Client: The target is a PIN domain-containing protein from the Bacteroidota/Chlorobiota group: MPEVYLDTDVAFDIISKRSPYFETSVKLIDLFLKNKIELLFGECSLGNLFYLTFEIYKLEDSTKLLEDFTASCKIISGGKTALREALRSEFHDKEDALQYYTALNYGADYFITRNVKDYKKATENLQVLTPMEFLNSF

The starting nanobody, numbered sequentially along its chain: QVQLVESGGGLVQAGGSLRLSCAASGITVSRLSMAWYRQDPGKQRALVARIDTDGDTIYDDSVKGRFTISRDNAKNTVHLQMNSLKPEDTAVYYCNADLRIGYVEYWGQGTQVTVSS

Predicted complex (target, then binder):
């Protein structure tokens, strides 16, 4: 069963149902519902996700949406190892790096993000795809 | 095609027990929020118990300590164990499957529970 890491933006697209990402978000969850994939999300990014959901966007029905998302994902941790790798990496955005190394060290099969360009150096060991690129591979 | 089929309802004396079952096809019960709702004549359906994909449960206050929701992943079924039944528990009970982030909600046809004094 492919294990698929969702970056914070993709996770928030799923939770917020925002355009133009709505259709791809629904398709990703449908694969999960049909037992085609497992979903991963980093503990390192929960704070950002909560802040976006409760404080910045103040989503309607936000508690239920977060309950559904977090119950549908395996929440994974990278610890100090992923932290050190992220800080020492050539990534411009160190939060992106932290998510990437969390997923890589866990052994994720795919890393899903809207900004594949930010991860060019990273693709040698973990496939980095947009939601649409990943869905087209199914 | 998704289908939820309830069973286990019926007539029971006050103080007795019933075990409701919800057999699911077309979905996997561990990947949705599964719930039991009740409906009284002329009223909207009300939550009785819910079990999420992590196995966490929520109960209506009126049934806490008497009812237990559980999930059997191998049989793709959800159960409601109803103990210490009261006449007030008389209602049609519905199985529900829901995942808001996936835009899905499914309902069974309902099963009647009647508790006589």
């Amino acid at each position: 069963m492919p294990e698929v890491y969702l970056d914070t933006d993709v996770a928030f697209d799923i939770i917020s149902k925002r355009s133009p990402y709505f259709e791809t978000s629904v398709k990703l969850i449908d694969l999960f519902l049909k037992n085609k994939i497992e979903l991963l999300f980093g503990e390192c990014s929960l704070g950002n996700l909560f802040y976006l959901t409760f404080e910045i966007y103040k989503l309607e029905d936000s508690t239920k949406l977060l309950e559904d998302f977090t119950a549908s994902c395996k929440i994974i941790s990278g610890g100090k190892t992923a932290l050190r790798e992220a800080l020492r990496s050539e990534f411009h955005d160190k939060e992106d790096a932290l998510q990437y190394y969390t997923a890589l060290n866990y052994g994720a099969d795919y890393f899903i993000t809207r900004n594949v360009k930010d991860y060019k150096k990273a693709t040698e060991n973990l496939q980095v795809l947009t939601p649409m690129e990943f869905l087209n591979s199914f | 095609q998704v289908q939820l089929v309830e069973s286990g309802g019926g007539l029971v004396q006050a103080g007795g027990s019933l075990r409701l079952s919800c057999a699911a096809s077309g979905i996997t019960v561990s990947r949705l929020s599964m719930a039991w709702y009740r409906q009284d004549p002329g009223k909207q359906r009300a939550l009785v118990a819910r079990i999420d994909t992590d196995g966490d449960t929520i109960y209506d206050d009126s049934v806490k300590g008497r009812f237990t929701i559980s999930r059997d992943n191998a049989k793709n079924t959800v159960h409601l164990q109803m103990n210490s039944l009261k006449p007030e528990d008389t209602a049609v009970y519905y199985c529900n499957a829901d995942l808001r982030i996936g835009y899905v909600e499914y309902w069974g046809q309902g099963t009647q529970v009647t508790v006589s004094s």

Consultant: All structures and binding effects here are computed predictions rather than measurements.

Client: Does D54E/R100A raise predicted binding?

Consultant: It does. In CDR3, Ala100 gives up arginine's salt bridge to target Asp61 but still rests against Lys64 and hydrogen-bonds through its backbone to Asp68. In CDR2, Glu54 only grazes target Ala71, and binder Thr53 loses its hydrogen bond there. However, binder Thr28 gains a backbone hydrogen bond to target Leu33, and binder Arg50 no longer sits near the like-charged Lys64. Neither mutation can be credited alone; both enter the baseline.

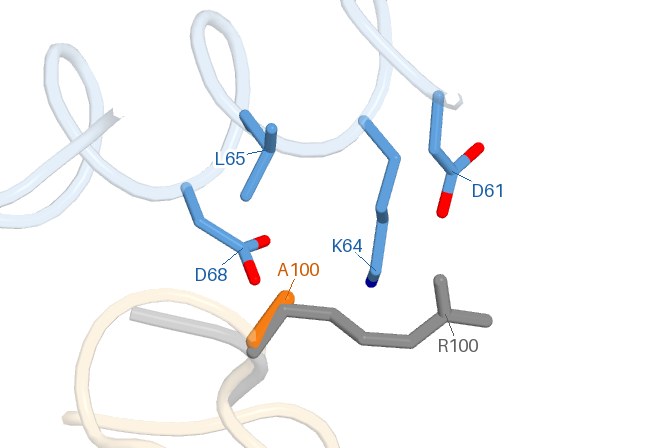
R100A near target Asp61, Lys64 and Asp68, with the old side chain gray, the new one orange and target residues blue. Each close-up shows one of several predicted models, with close polar atoms joined by dashes; the discussion ignores those that don't recur across predictions.

Client: How does L99T/I101V affect the computed favourability of binding?

Consultant: It drops sharply. Binder Leu99 lies against target Leu33 and Asp68, while threonine reaches only Leu33. Binder Ile101 nestles among target Ile14, Ile29, Leu65, Asp68 and Phe69; valine keeps just Ile14, adding a backbone hydrogen bond to Lys17. The smaller pair probably leaves this largely hydrophobic patch underfilled.

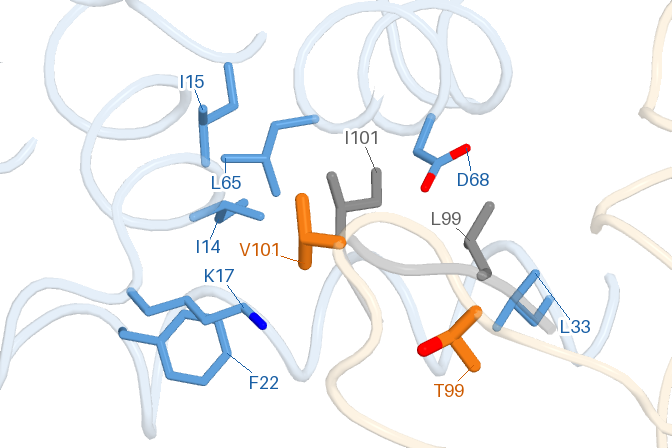
L99T/I101V with target Ile14, Lys17, Leu33 and Asp68.

Client: Is R31G a predicted upgrade over the baseline?

Consultant: No, it's a major downgrade, with no reliable bound arrangement. Arg31 in CDR1 forms a salt bridge with target Glu38, hydrogen-bonds to Asn35 and the backbones of Phe32 and Ile37, and leans on Phe32, Leu33 and Asn35. Glycine has no side chain to supply that network.

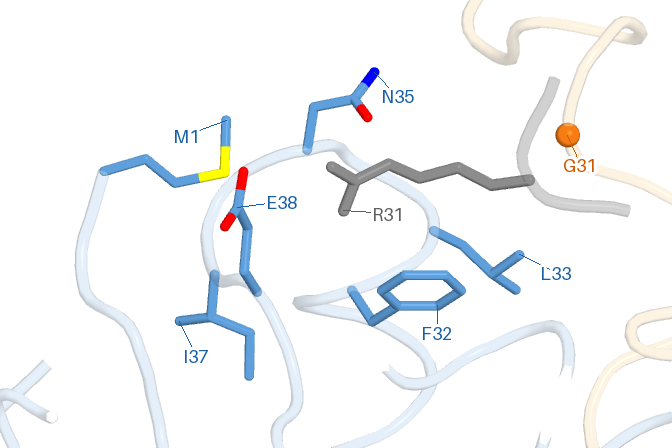
R31G with target Phe32, Asn35, Ile37 and Glu38.

Client: Is modelled binding impaired by T28N/R31S?

Consultant: Yes, severely, and the mutant cannot be placed with confidence. Thr28 in CDR1 bonds to target Leu33 through its backbone, which asparagine could in principle also do. Serine is too short and uncharged to replace Arg31, so I suspect that mutation, though the pair doesn't isolate it.

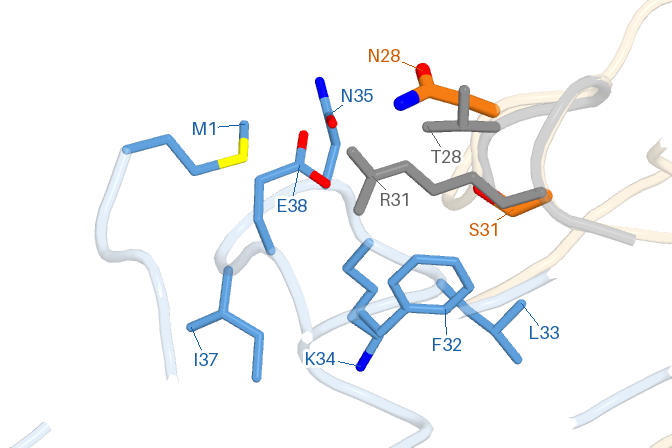
T28N/R31S laid onto the baseline's pose, with target Leu33, Asn35 and Glu38.

Client: Is L99V expected to raise binding?

Consultant: It isn't; it lowers it greatly, leaving no trustworthy complex. Valine is hydrophobic too, but shorter and branched next to the backbone, so it may be unable to span target Leu33 and Asp68 as leucine does.

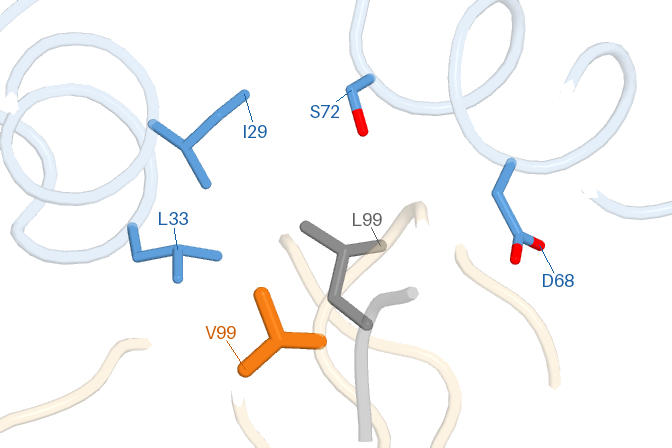
L99V with target Ile29, Leu33, Asp68 and Ser72.

Client: What does R31I/G102W do to the predicted favourability of binding?

Consultant: It falls a long way, and no dependable pose emerges. Isoleucine cannot make Arg31's polar bonds. Gly102 in CDR3 only brushes target Val26 and Ile29, and tryptophan might crowd them or strain the loop, but its own effect is unknown.

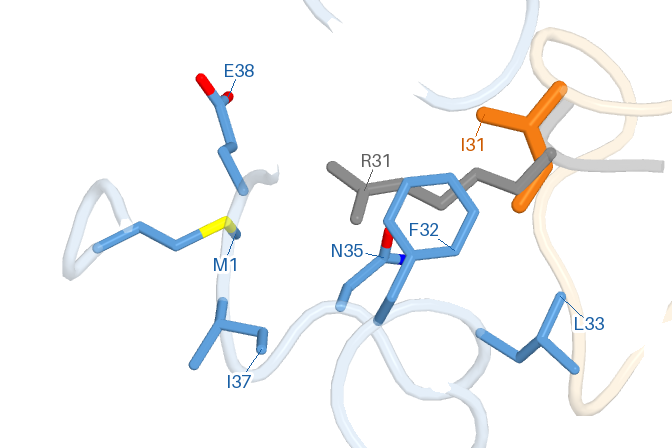
R31I with target Phe32, Leu33, Asn35 and Glu38.

Client: Would R31Y/I101V be an upgrade in the predictions?

Consultant: No, a steep downgrade, with the binding position unresolved. Tyrosine has no positive charge for target Glu38, and valine offers less surface to the patch around target Ile14 and Phe69. Either could contribute.

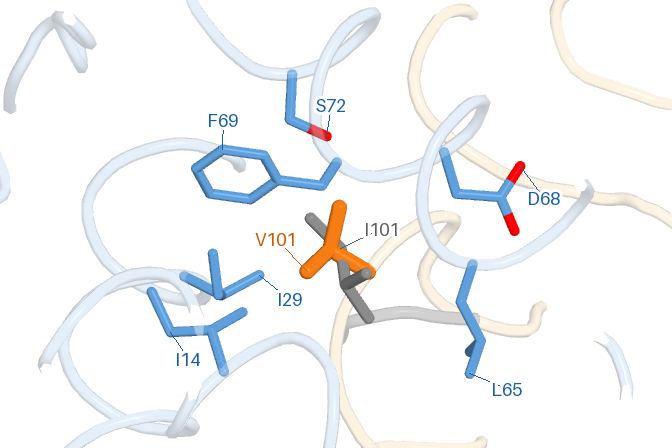
I101V with target Ile14, Ile29, Leu65 and Phe69.

Client: Does Y103M impair predicted binding?

Consultant: Yes, heavily; no convincing complex forms. Tyr103 in CDR3 lies against target Lys17, Phe22 and Val26. Flexible methionine lacks both its flat ring and its hydroxyl, and this surface seems to need at least one of them.

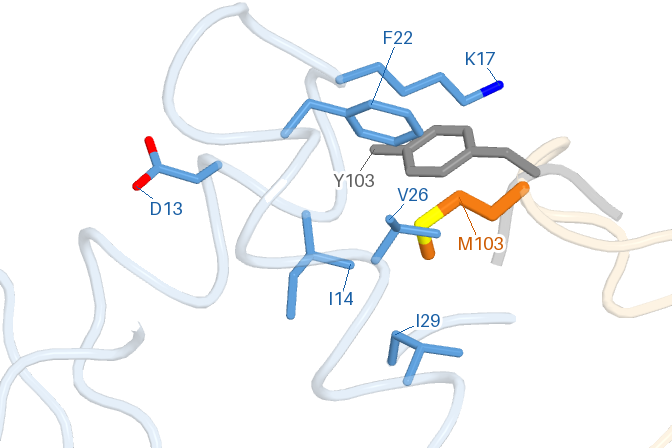
Y103M with target Lys17, Phe22 and Val26.

Client: Does T53I raise binding in the model?

Consultant: It does. Thr53 in CDR2 now hardly reaches target Ala71, whereas isoleucine settles against it. A larger nonpolar side chain plausibly suits alanine's exposed methyl group. Ile53 joins the baseline.

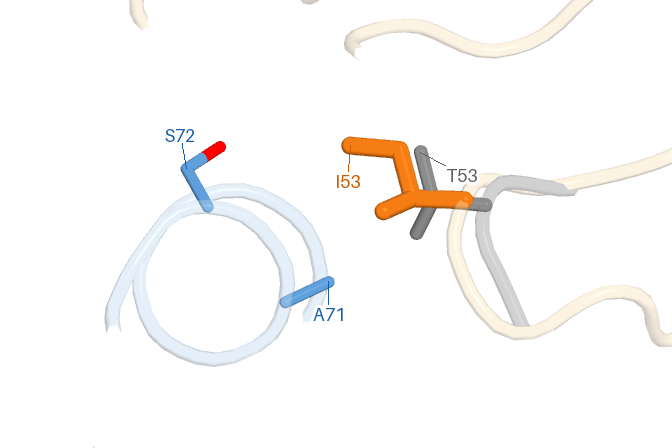
T53I with target Ala71 and Ser72.

Client: How is the computed favourability of binding affected by I101L?

Consultant: It goes down. Leucine keeps target Leu65, Asp68 and Phe69 and gains a backbone hydrogen bond to Lys17, but leaves Ile14 and Ile29, which binder Tyr103 takes up. Binder Asp98 also loses a salt bridge that the baseline makes with target Lys64. The size is unchanged, so shape appears to matter.

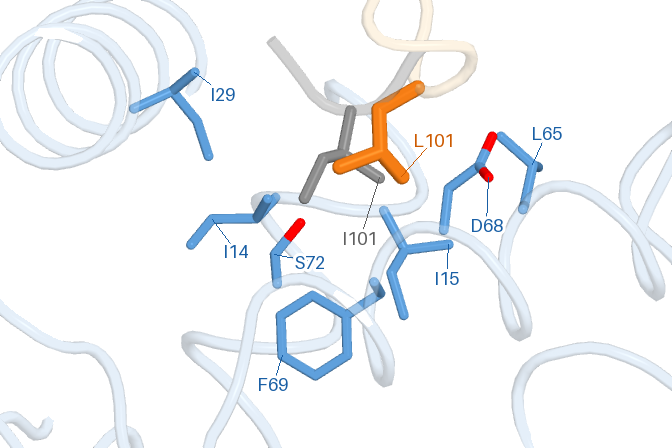
I101L with target Ile14, Ile29, Leu65 and Phe69.

Client: Is A100L/I101Y an upgrade for predicted binding?

Consultant: No, it's a downgrade. The two positions roughly trade places: Leu100 takes over target Ile14 and Ile29, while Tyr101 moves out to Asp61 and Lys64. Neither covers Leu65 or Phe69, and binder Tyr103 loses its hold on target Lys17. The rearranged loop probably fits less snugly.

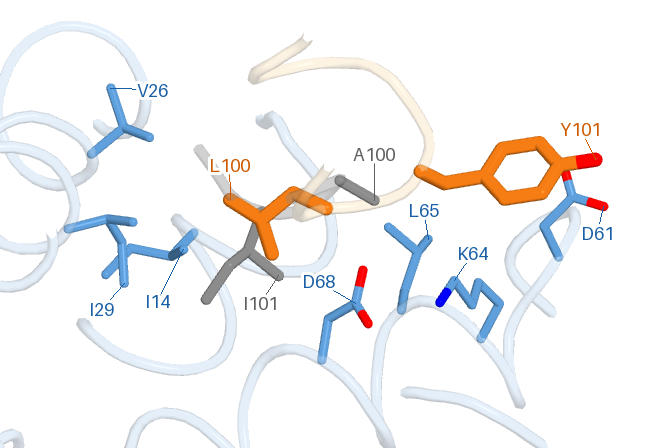
A100L/I101Y with target Ile14, Ile29, Asp61 and Lys64, the old binder laid onto the new pose.

Client: Is binding expected to suffer with R31V?

Consultant: Yes, badly, and the pose is again uncertain. Short, nonpolar valine can neither pair with target Glu38 nor donate side-chain hydrogen bonds. As with glycine, losing arginine's reach and charge is the likely cause.

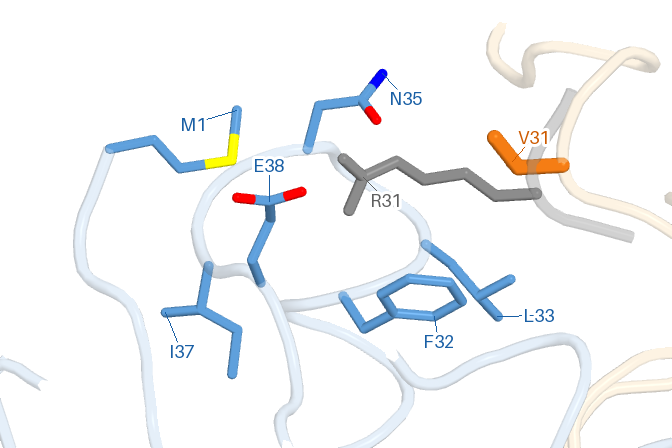
R31V with target Phe32, Asn35, Ile37 and Glu38.

Client: Does L99I raise computed binding?

Consultant: It doesn't; it lowers it substantially. Isoleucine still touches target Leu33 but misses Asp68, and binder Tyr103 loses a hydrogen bond to the target's Lys17 backbone. Threonine, valine and isoleucine all branch next to the backbone, which suggests that this shape fits position 99 poorly.

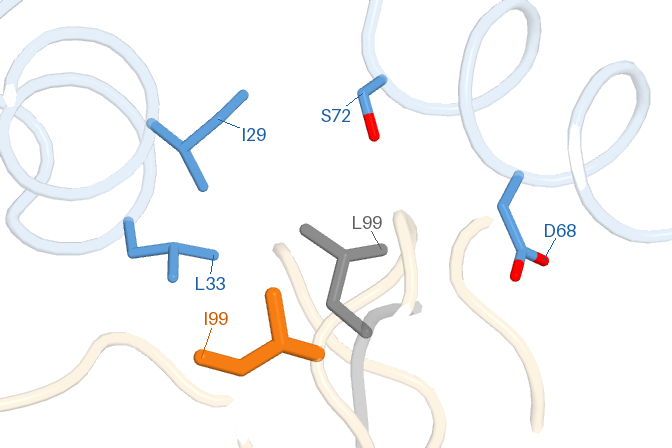
L99I with target Leu33 and Asp68.

Client: Where does L99F/I101L take the predicted favourability of binding?

Consultant: Down. Phe99 keeps leucine's partners and adds target Ile29 and Ser72, but Leu101 slides toward Asp61 and Lys64, retaining only Leu65 of its former packing partners. I101L also scores below the baseline alone, so phenylalanine isn't necessarily at fault.

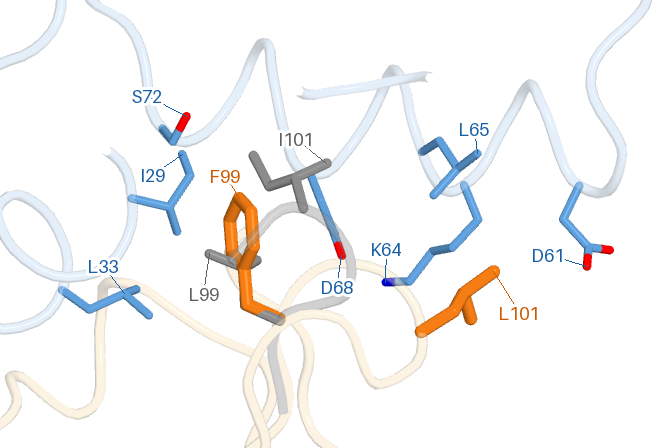
L99F/I101L with target Ile29, Leu33, Lys64 and Leu65, the old binder laid onto the new pose.

Client: Is A100F a modelled upgrade over the baseline?

Consultant: No, it's a sideways move. Where alanine rests on target Lys64, the ring enters the patch of Ile14, Ile29, Leu65 and Phe69. But binder Ile101 shifts from Ile14 toward Asp61 and Lys64, and binder Leu99 leaves target Leu33. The gains and losses seem to cancel, and Ala100 stays.

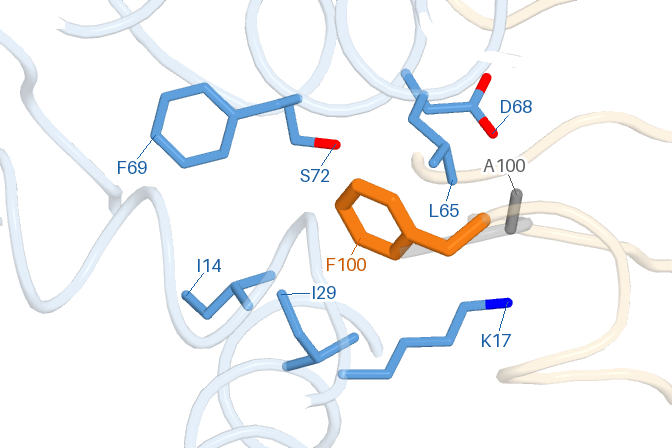
A100F with target Ile14, Ile29, Leu65 and Phe69.

Client: Is predicted binding impaired by I101F?

Consultant: Yes, it's impaired. Phenylalanine retains target Ile14, Ile29, Asp68 and Phe69 but misses Leu65. The salt bridge from binder Asp98 to target Lys64 and the hydrogen bond from binder Tyr103 to target Lys17 also go. The rigid ring may unsettle the surrounding loop.

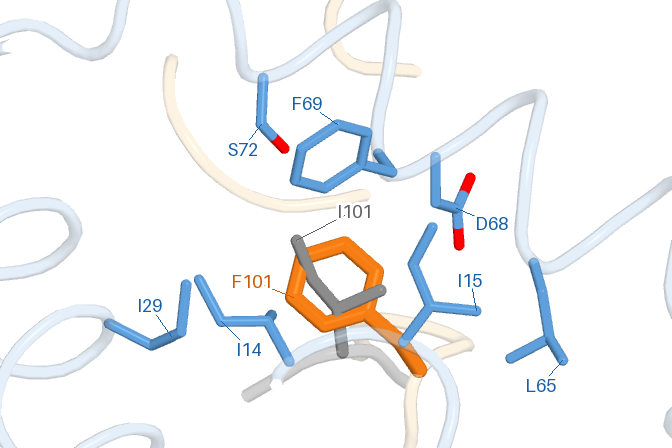
I101F with target Ile14, Ile29, Leu65 and Phe69.

Client: Should we expect I53R to raise binding?

Consultant: No, it's predicted to lower it. Arginine still contacts target Ala71 and adds hydrogen bonds to Ser72 and the Asp68 backbone, yet binder Glu54 loses Ala71 and binder Tyr103 loses its bond to Lys17. The new bonds may not repay the cost of pulling a flexible, charged side chain out of water.

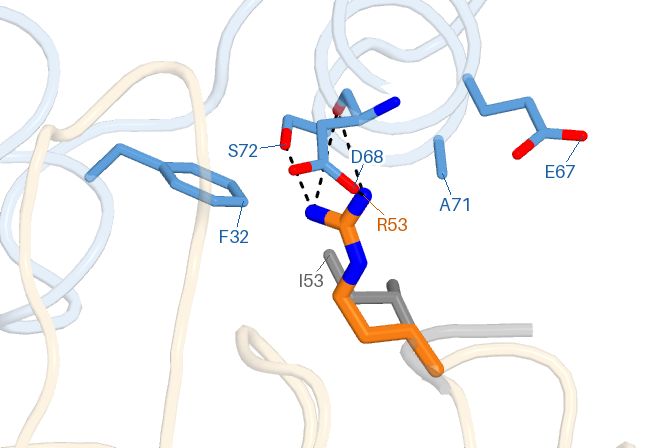
I53R with target Asp68, Ala71 and Ser72.

Client: How does the modelled favourability of binding respond to L32I?

Consultant: It goes up, and Ile32 is kept. Both side chains at this CDR1 position lie against target Leu33, while binder Tyr103 actually loses its contact with target Val26 and its hydrogen bond to Lys17. The contacts don't explain this gain.

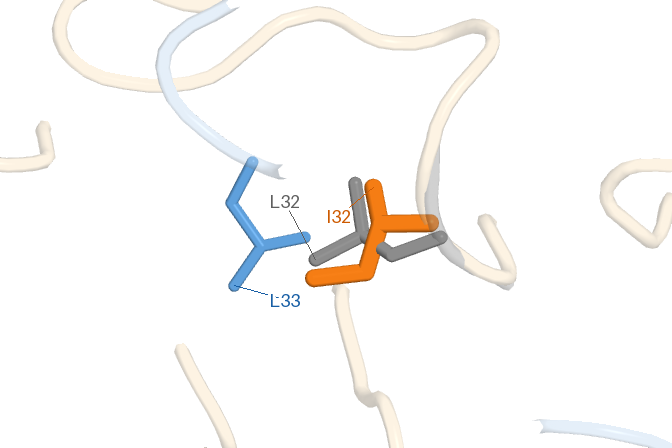
L32I with target Leu33.

Client: Which design comes out best overall?

Consultant: L32I/T53I/D54E/R100A, which has a confidently modelled interface and is predicted to bind far better than the start: QVQLVESGGGLVQAGGSLRLSCAASGITVSRISMAWYRQDPGKQRALVARIDIEGDTIYDDSVKGRFTISRDNAKNTVHLQMNSLKPEDTAVYYCNADLAIGYVEYWGQGTQVTVSS

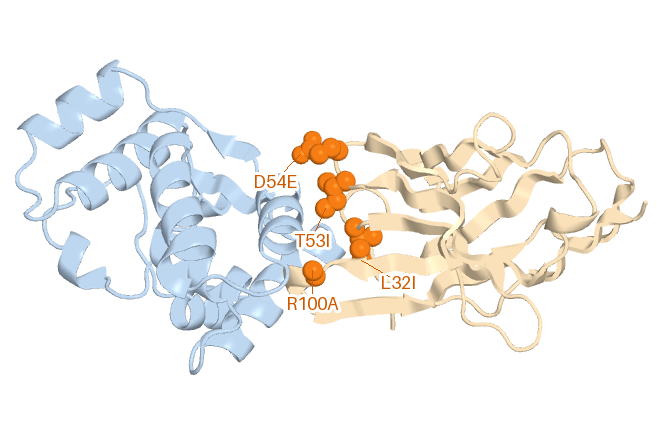
The whole final complex, with the target pale blue, the binder pale orange and side chains that differ from the start as orange spheres.

Client: So what does this target want from a binder?

Consultant: The predictions favor arginine at binder position 31, bonding to target Glu38, Asn35 and the nearby backbone. In CDR3 they favor Leu99 across target Leu33 and Asp68, Ile101 in the patch of Ile14, Ile29, Leu65 and Phe69, and Tyr103 against Lys17 and Phe22. Around these, isoleucine suits both position 32, beside target Leu33, and position 53, beside Ala71. Position 100 is more forgiving: alanine and phenylalanine fare about equally, both keeping the backbone hydrogen bond to target Asp68.

They argue against replacing Arg31, branching next to the backbone at 99, leucine or aromatic rings at 101, methionine at 103 and arginine at 53. Matching the shape of the hydrophobic surface appears to count for more than adding bulk or hydrogen bonds.